Biochemist: A lone tryptophan sits beside a cluster of lysines on a helical face of our target, a DUF4286 family protein from Alphaproteobacteria. The binder is an antibody Fv.

The target reads: MKYARVINIELKSSQDLEIFYKKWEKWLPENMPKAVSRTLVRTSPNSTLMMAVYESEEIAESAREVVQKFFDLASEHMHDVVELHGEVMLD

The starting design reads: VH: QVQLVQSGAEVKKPGSSVKVSCKASGGTFSDYAINWVRQAPGQGLEWMGGIRVLYGTTNYAQKFQGRVTITADKSTSTAYMELSSLRSEDTAVYYCARGPPDTLFYGYGLDVWGQGTTVTVSS VL: QSVLTQPPSASGTPGQRVTISCSGSSSKMGRDDLNWYQQLPGTAPKLLIYDDNKRPSGVPDRFSGSKSGTSASLAISGLQSEDEADYYCAALDIFTEISVFGGGIKLTVL

Predicted complex (target, then binder):
């Protein structure tokens, strides 16, 4: 069963978002498990929404752990995080 | 045109401190990270640290952690580097430098450099 | 701590292509952004290459940079007597935001 994670991230400023994005861009290929799809959207000058679909809930859970390591490394740029997740009902 | 103009040469005794200034002109001072790089006579370049002017946040090379303090005064568009507990090995030319306005990383893309400030530490 | 190693010297003759190397001591070099600086005697350094292979405005296209794995190179084609200088690589660890310079290489134009 495909499983999705949706993460809304508020950065401290638009400059923090630029730095956060450059760090994520370097992190992603080396660390993240393969996703069916992954999309990062800039929803305001200092906000992003990350949407990722994985082949299973187990892969999605391992992705959550790796993303948390990234958040720890990038925490100085971040203000708030809201995470949602669930089974994919339509794709 | 963007310029960084540094304070003049200094002669210091071991155990004292030195504070070098770096005045920026052209552009918006708060848009930049100001970096400090030194070069001992006949030696290579050594990154010391930098400051993001807008937030006043700093990062230092491990070698200088605890001895260097980098500050910025937005009202005068001036950055400062203070190095304490000076030793003869601290004799060097000290440069300030910065990257383009969209780059907030320390030590990255340094396309504008000050003229350098010679600091001599001798007894 | 990352260490960047450069040979102490290199030489070439006018019109030749020379390649200057820079190598890292760890896998962190693959994650770092590489810059190259030229320093003429008695002057401040000048940025030649940033972001591994990009030239700032005003730097001739005969200077080119590349990075592969733990190694980076600066190539200078059409070597000129004015290219005689010290050359430094520098790496930024984008996560710690710590920058490190290589030891520098003296290029002599014969």

How do they meet?

Structural biologist: All structures and outcomes here are model predictions, so experiments might show something different. Binder residues carry HC or LC for heavy or light chain, numbered sequentially; unprefixed residues are the target's. LC Phe95 lies against that tryptophan, Trp27, plus Lys23, Lys26 and Phe70. HC Leu104 and HC Phe105 cover Ile19. Salt bridges join HC Arg52 to Glu76, LC Asp33 to Lys26, and LC Glu97 to Lys23. Each step is compared with the reference, the best design so far.

Biochemist: What comes of HC Arg52Gly with LC Asp33Asn, LC Phe95Val and LC Glu97Arg?

Structural biologist: The variant ranks lower, with no reliable pose. It replaces all three salt-bridging side chains and the ring beside Trp27, so any could be responsible.

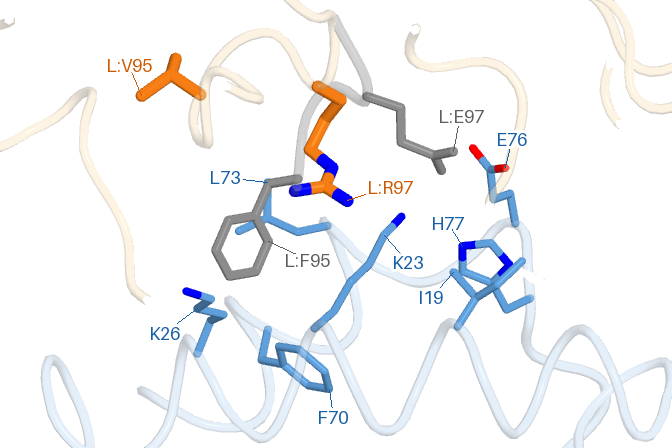
LC Phe95Val and LC Glu97Arg are overlaid on the reference pose near Lys23, Phe70 and Glu76, with old side chains gray, new ones orange and target residues blue. Only one of the repeated predictions is pictured each time, with dashes for its possible hydrogen bonds; the discussion ignores those that don't recur across predictions.

Biochemist: And HC Ser30Glu, HC Tyr55Arg, HC Asp102Glu and LC Leu92Phe?

Structural biologist: They are predicted to stabilize the complex greatly, and all four enter the reference. In CDR-H1, HC Glu30 gains a backbone hydrogen bond to Gln15. In CDR-H2, HC Arg55 trades tyrosine's hydrogen bond to Ser13 for a salt bridge with Asp16, and rests against Lys12 despite their like charges. The other two make no lasting contact. Nearby, HC Arg52 now meets Ile19 and HC Leu54 meets Gln15. No single substitution can claim the gain.

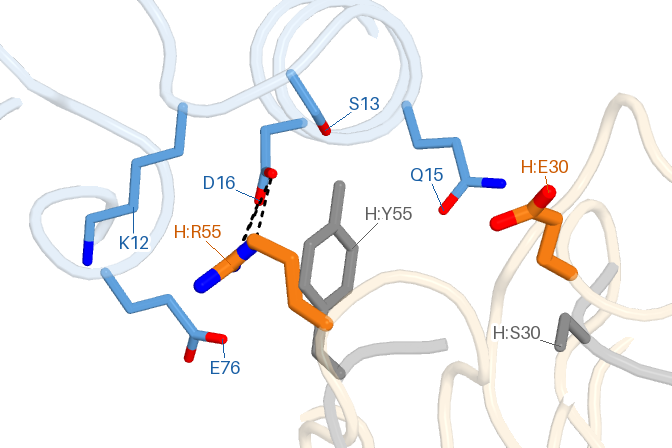
HC Tyr55Arg and HC Ser30Glu appear with Lys12, Ser13, Gln15 and Asp16.

Biochemist: How about HC Glu30Tyr, HC Phe105Met, HC Tyr108Trp and LC Arg31Glu?

Structural biologist: That set ranks lower. The pose shifts, the Gln15 hydrogen bond disappears, and HC Met105 keeps Ile19 but loses Lys22. LC Glu31 exchanges a backbone hydrogen bond to Lys26 for contacts with the target's Glu30 and Asn31. New salt bridges to Lys22 and Lys26 apparently cannot compensate.

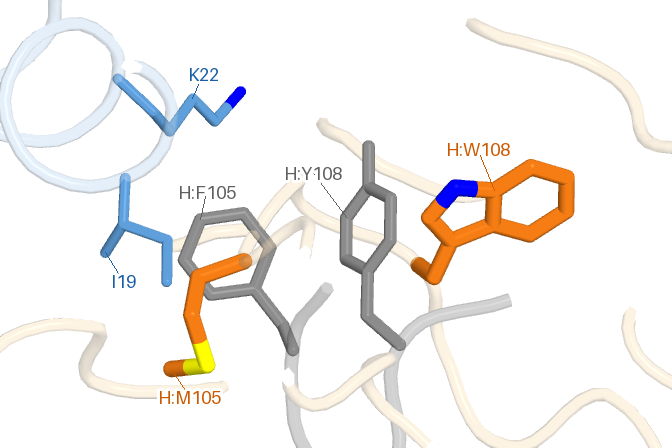
HC Phe105Met and HC Tyr108Trp are shown with Ile19 and Lys22.

Biochemist: What about HC Glu102Asp, HC Leu104Ala, LC Arg31Ser and LC Asp33Ser?

Structural biologist: They are predicted to destabilize the complex. In CDR-H3, alanine loses leucine's packing against Gln15 and Ile19, while LC Ser33 only grazes Lys26. Both losses plausibly matter, although LC Asp52 picks up a salt bridge to that lysine.

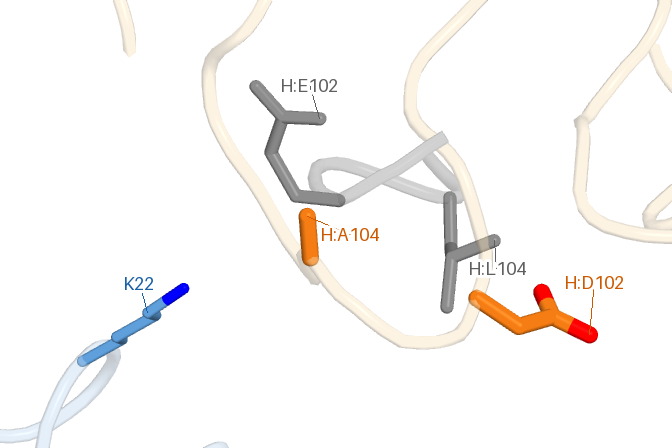
HC Leu104Ala and HC Glu102Asp appear with Lys22, the old binder overlaid on the new pose.

Biochemist: And HC Glu30Ala, HC Phe105Tyr, LC Asp33Phe and LC Phe95Thr?

Structural biologist: This step ranks far lower, and its placement is uncertain. In the reference, LC Phe95 spans five target residues, now including Leu73. A small polar threonine probably cannot cover that patch, though the other substitutions may contribute.

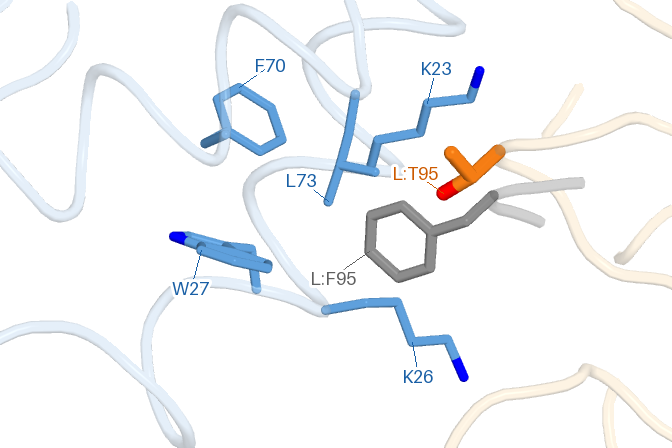
LC Phe95Thr is overlaid on the reference pose beside Trp27, Phe70 and Leu73.

Biochemist: What happens with HC Arg55Lys and LC Phe95Trp?

Structural biologist: The pair is predicted to destabilize the complex strongly. One keeps the charge facing Asp16 and the other keeps an aromatic ring, yet no dependable pose emerges. Side-chain shape may matter as well as chemical class.

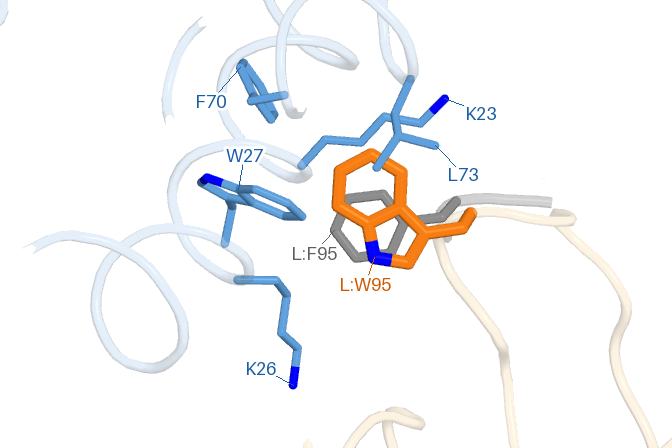
LC Phe95Trp is drawn with Lys23, Trp27 and Phe70.

Biochemist: And HC Glu30His alone?

Structural biologist: It ranks lower. The backbone hydrogen bond to Gln15 goes and the binder shifts, gaining salt bridges to Glu76 and Lys22 but losing CDR-H2 packing against Ile19 and Gln15. I infer that glutamate helps seat this edge of the interface.

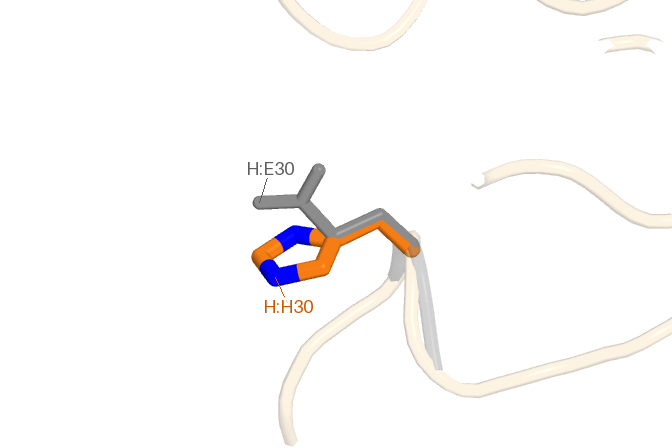
HC Glu30His is shown with the old binder overlaid on the new pose and no target residue close enough to draw.

Biochemist: How do HC Asp31Gly and HC Arg55Trp fare?

Structural biologist: They rank far lower. Glycine gives up only a glancing contact with Gln15. Tryptophan lies against Gln15, Glu18 and Ile19 but cannot replace the salt bridge to Asp16. The pose moves, and HC Arg52 also loses its bridge to Glu76.

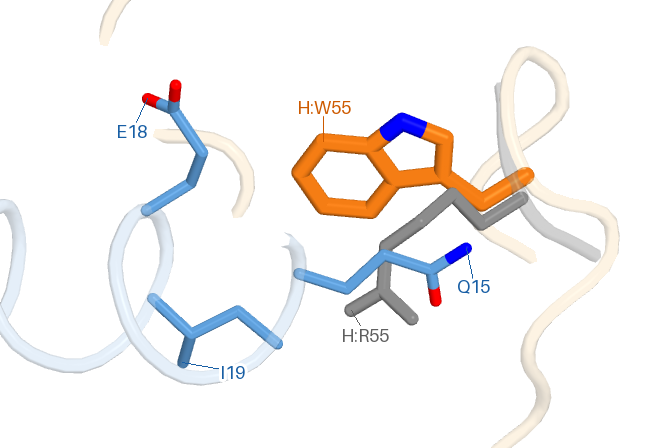
HC Arg55Trp appears with Gln15, Glu18 and Ile19, the old binder overlaid on the new pose.

Biochemist: What of HC Leu104Ile with LC Phe95Glu?

Structural biologist: Together they are predicted to destabilize the complex greatly. Isoleucine retains leucine's partners, whereas glutamate merely brushes Lys23 and Trp27. That points to the lost CDR-L3 ring: despite the surrounding lysines, this spot seems to prefer hydrophobic surface to negative charge.

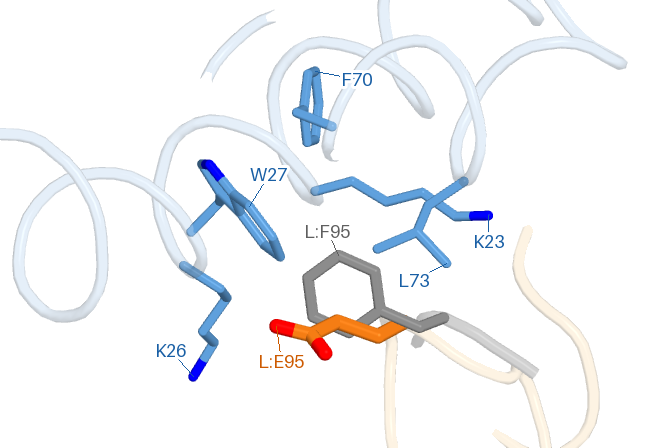
LC Phe95Glu is shown with Lys23, Lys26, Trp27, Phe70 and Leu73.

Biochemist: And LC Asp33Ser by itself, in CDR-L1?

Structural biologist: That ranks lower. Short, neutral serine loses the Lys26 salt bridge while other contacts hold, suggesting that the charge pair itself contributes.

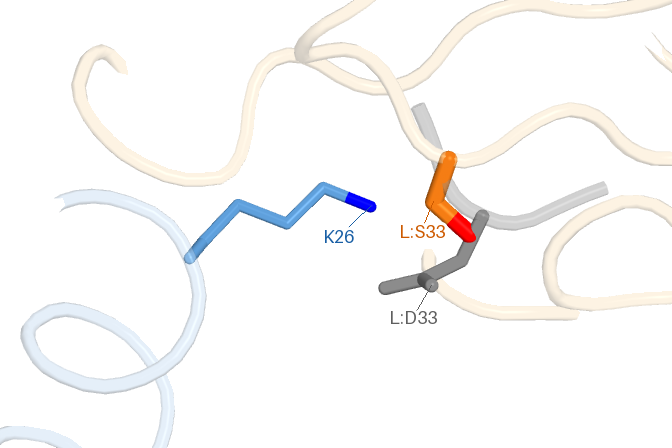
LC Asp33Ser is drawn with Lys26.

Biochemist: What about HC Asp31Phe, HC Arg55Tyr, HC Thr57Glu and LC Asp33Gly?

Structural biologist: The combination ranks far lower and has no trustworthy pose. It removes the charged partners of Asp16 and Lys26, and puts an acid where threonine skims Glu76. Lost attraction and added repulsion are both plausible causes.

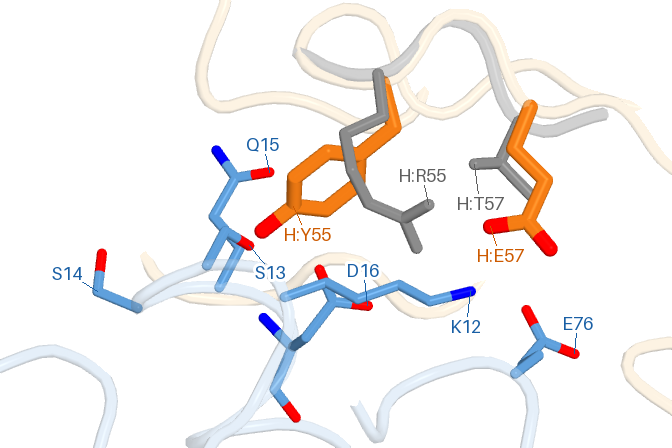
HC Arg55Tyr and HC Thr57Glu are overlaid on the reference pose near Lys12, Asp16 and Glu76.

Biochemist: What does HC Arg55Lys do alone?

Structural biologist: It is predicted to destabilize the complex strongly. Lysine still pairs with Asp16 but leaves Lys12, and LC Glu97 loses its packing against Lys23. Positive charge seems insufficient here; arginine's longer reach and flat guanidinium group may supply the fit. This also means the earlier pair's result cannot be pinned on LC Phe95Trp.

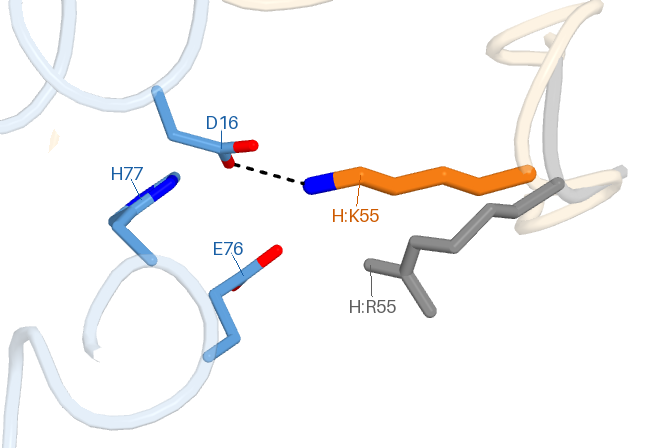
HC Arg55Lys appears with Asp16, Glu76 and His77, the old binder overlaid on the new pose.

Biochemist: And LC Arg31Asp, in CDR-L1?

Structural biologist: It ranks higher and becomes the reference. Both residues make the backbone hydrogen bond to Lys26, so contacts don't explain the gain. An acid may suit this lysine-rich surface better than arginine. Glutamate here appears in a lower-ranking variant, but three accompanying substitutions obscure its effect.

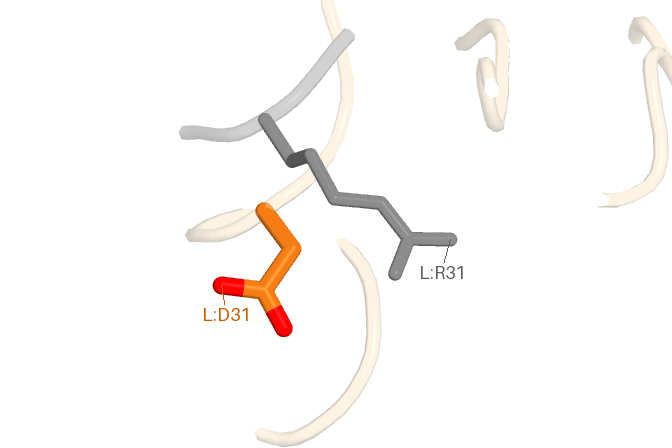
LC Arg31Asp is shown with no target residue close enough to draw.

Biochemist: How about HC Leu110Met with LC Asp31Ile?

Structural biologist: That step ranks far lower, and the binder cannot be placed reliably. HC Leu110 has no persistent target contact, so I suspect the loss of the acid near Lys26, though methionine could disturb CDR-H3 indirectly.

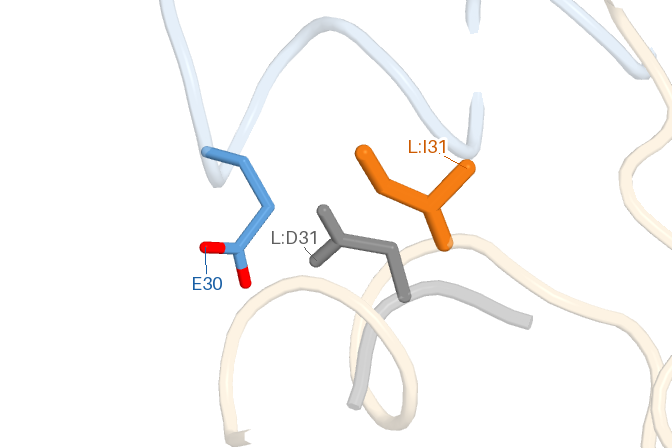
LC Asp31Ile is drawn with the target's Glu30.

Biochemist: And HC Arg52Trp with LC Phe95Gln?

Structural biologist: They are predicted to destabilize the complex severely, leaving no credible pose. A bulky ring replaces the arginine against Ile19, and a polar amide replaces the ring against Trp27. Their effects cannot be separated.

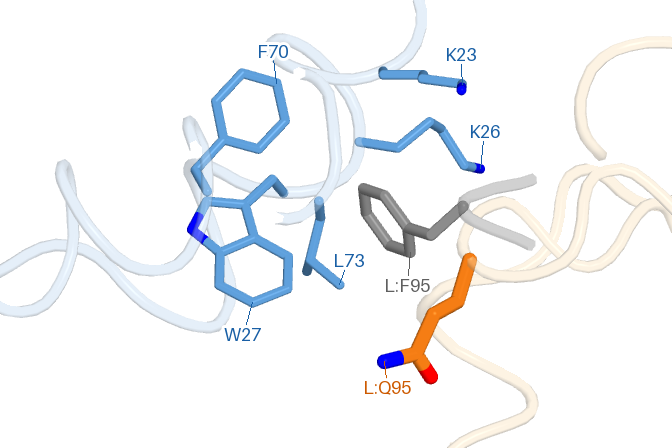
LC Phe95Gln appears with Lys23, Lys26 and Trp27.

Biochemist: What comes of HC Leu54Ile and LC Asp32Phe?

Structural biologist: The variant ranks far lower. Isoleucine still meets Gln15, and neither residue at LC position 32 holds a target contact, but neighboring LC Asp31 loses its backbone hydrogen bond to Lys26. Phenylalanine may distort CDR-L1 or weaken its attraction to the lysines, although it isn't tested alone.

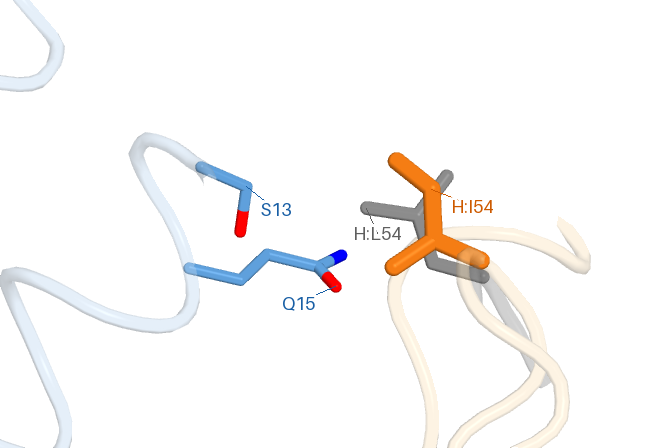
HC Leu54Ile is shown with Ser13 and Gln15.

Biochemist: And HC Pro100Glu with HC Pro101Glu, in CDR-H3?

Structural biologist: The pair is predicted to stabilize the complex and joins the reference. Neither position contacts the target steadily, before or after, so the cause is unclear. Removing two prolines may let the loop settle differently, or the added negative charge may attract the lysines from a distance.

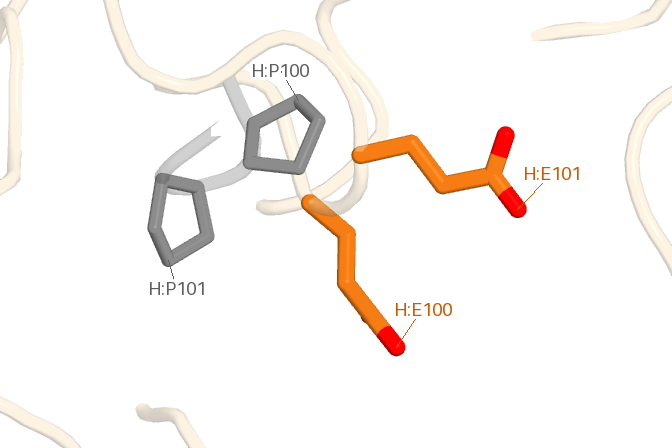
HC Pro100Glu and HC Pro101Glu are shown with no target residue close enough to draw.

Biochemist: Which design ranks highest overall?

Structural biologist: This reference, which ranks far higher than the start. It carries HC Ser30Glu, HC Tyr55Arg, HC Pro100Glu, HC Pro101Glu, HC Asp102Glu, LC Arg31Asp and LC Leu92Phe. Its interface is confidently predicted and includes a salt bridge from HC Glu102 to Lys22.

Its sequence is: VH: QVQLVQSGAEVKKPGSSVKVSCKASGGTFEDYAINWVRQAPGQGLEWMGGIRVLRGTTNYAQKFQGRVTITADKSTSTAYMELSSLRSEDTAVYYCARGEEETLFYGYGLDVWGQGTTVTVSS VL: QSVLTQPPSASGTPGQRVTISCSGSSSKMGDDDLNWYQQLPGTAPKLLIYDDNKRPSGVPDRFSGSKSGTSASLAISGLQSEDEADYYCAAFDIFTEISVFGGGIKLTVL

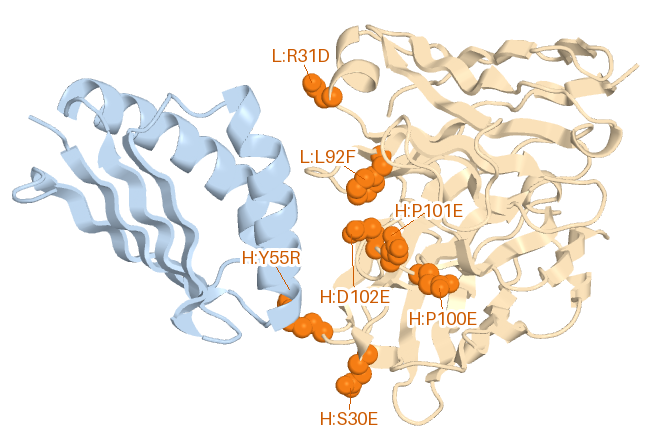
The whole final complex shows the target in pale blue and the binder in pale orange, with side chains that differ from the start as orange spheres.

Biochemist: So what does this target want from a binder?

Structural biologist: The predictions favor a hydrophobic center bordered by matched charges. The center has LC Phe95 against Trp27, Phe70 and Leu73, LC Ile94 along the lysines, and HC Leu104 and HC Phe105 over Ile19, though no step isolates these positions. At the border, HC Arg52 pairs with Glu76, and acids face Lys22, Lys23 and Lys26.

Single substitutions give the clearest preferences: arginine over lysine at HC 55, facing Asp16 and Lys12; glutamate over histidine at HC 30, by Gln15; and aspartates at LC 31 and LC 33, near Lys26. The predictions argue against small or polar replacements for LC Phe95, against stripping acids from CDR-L1, and against assuming that side chains of equal charge are interchangeable.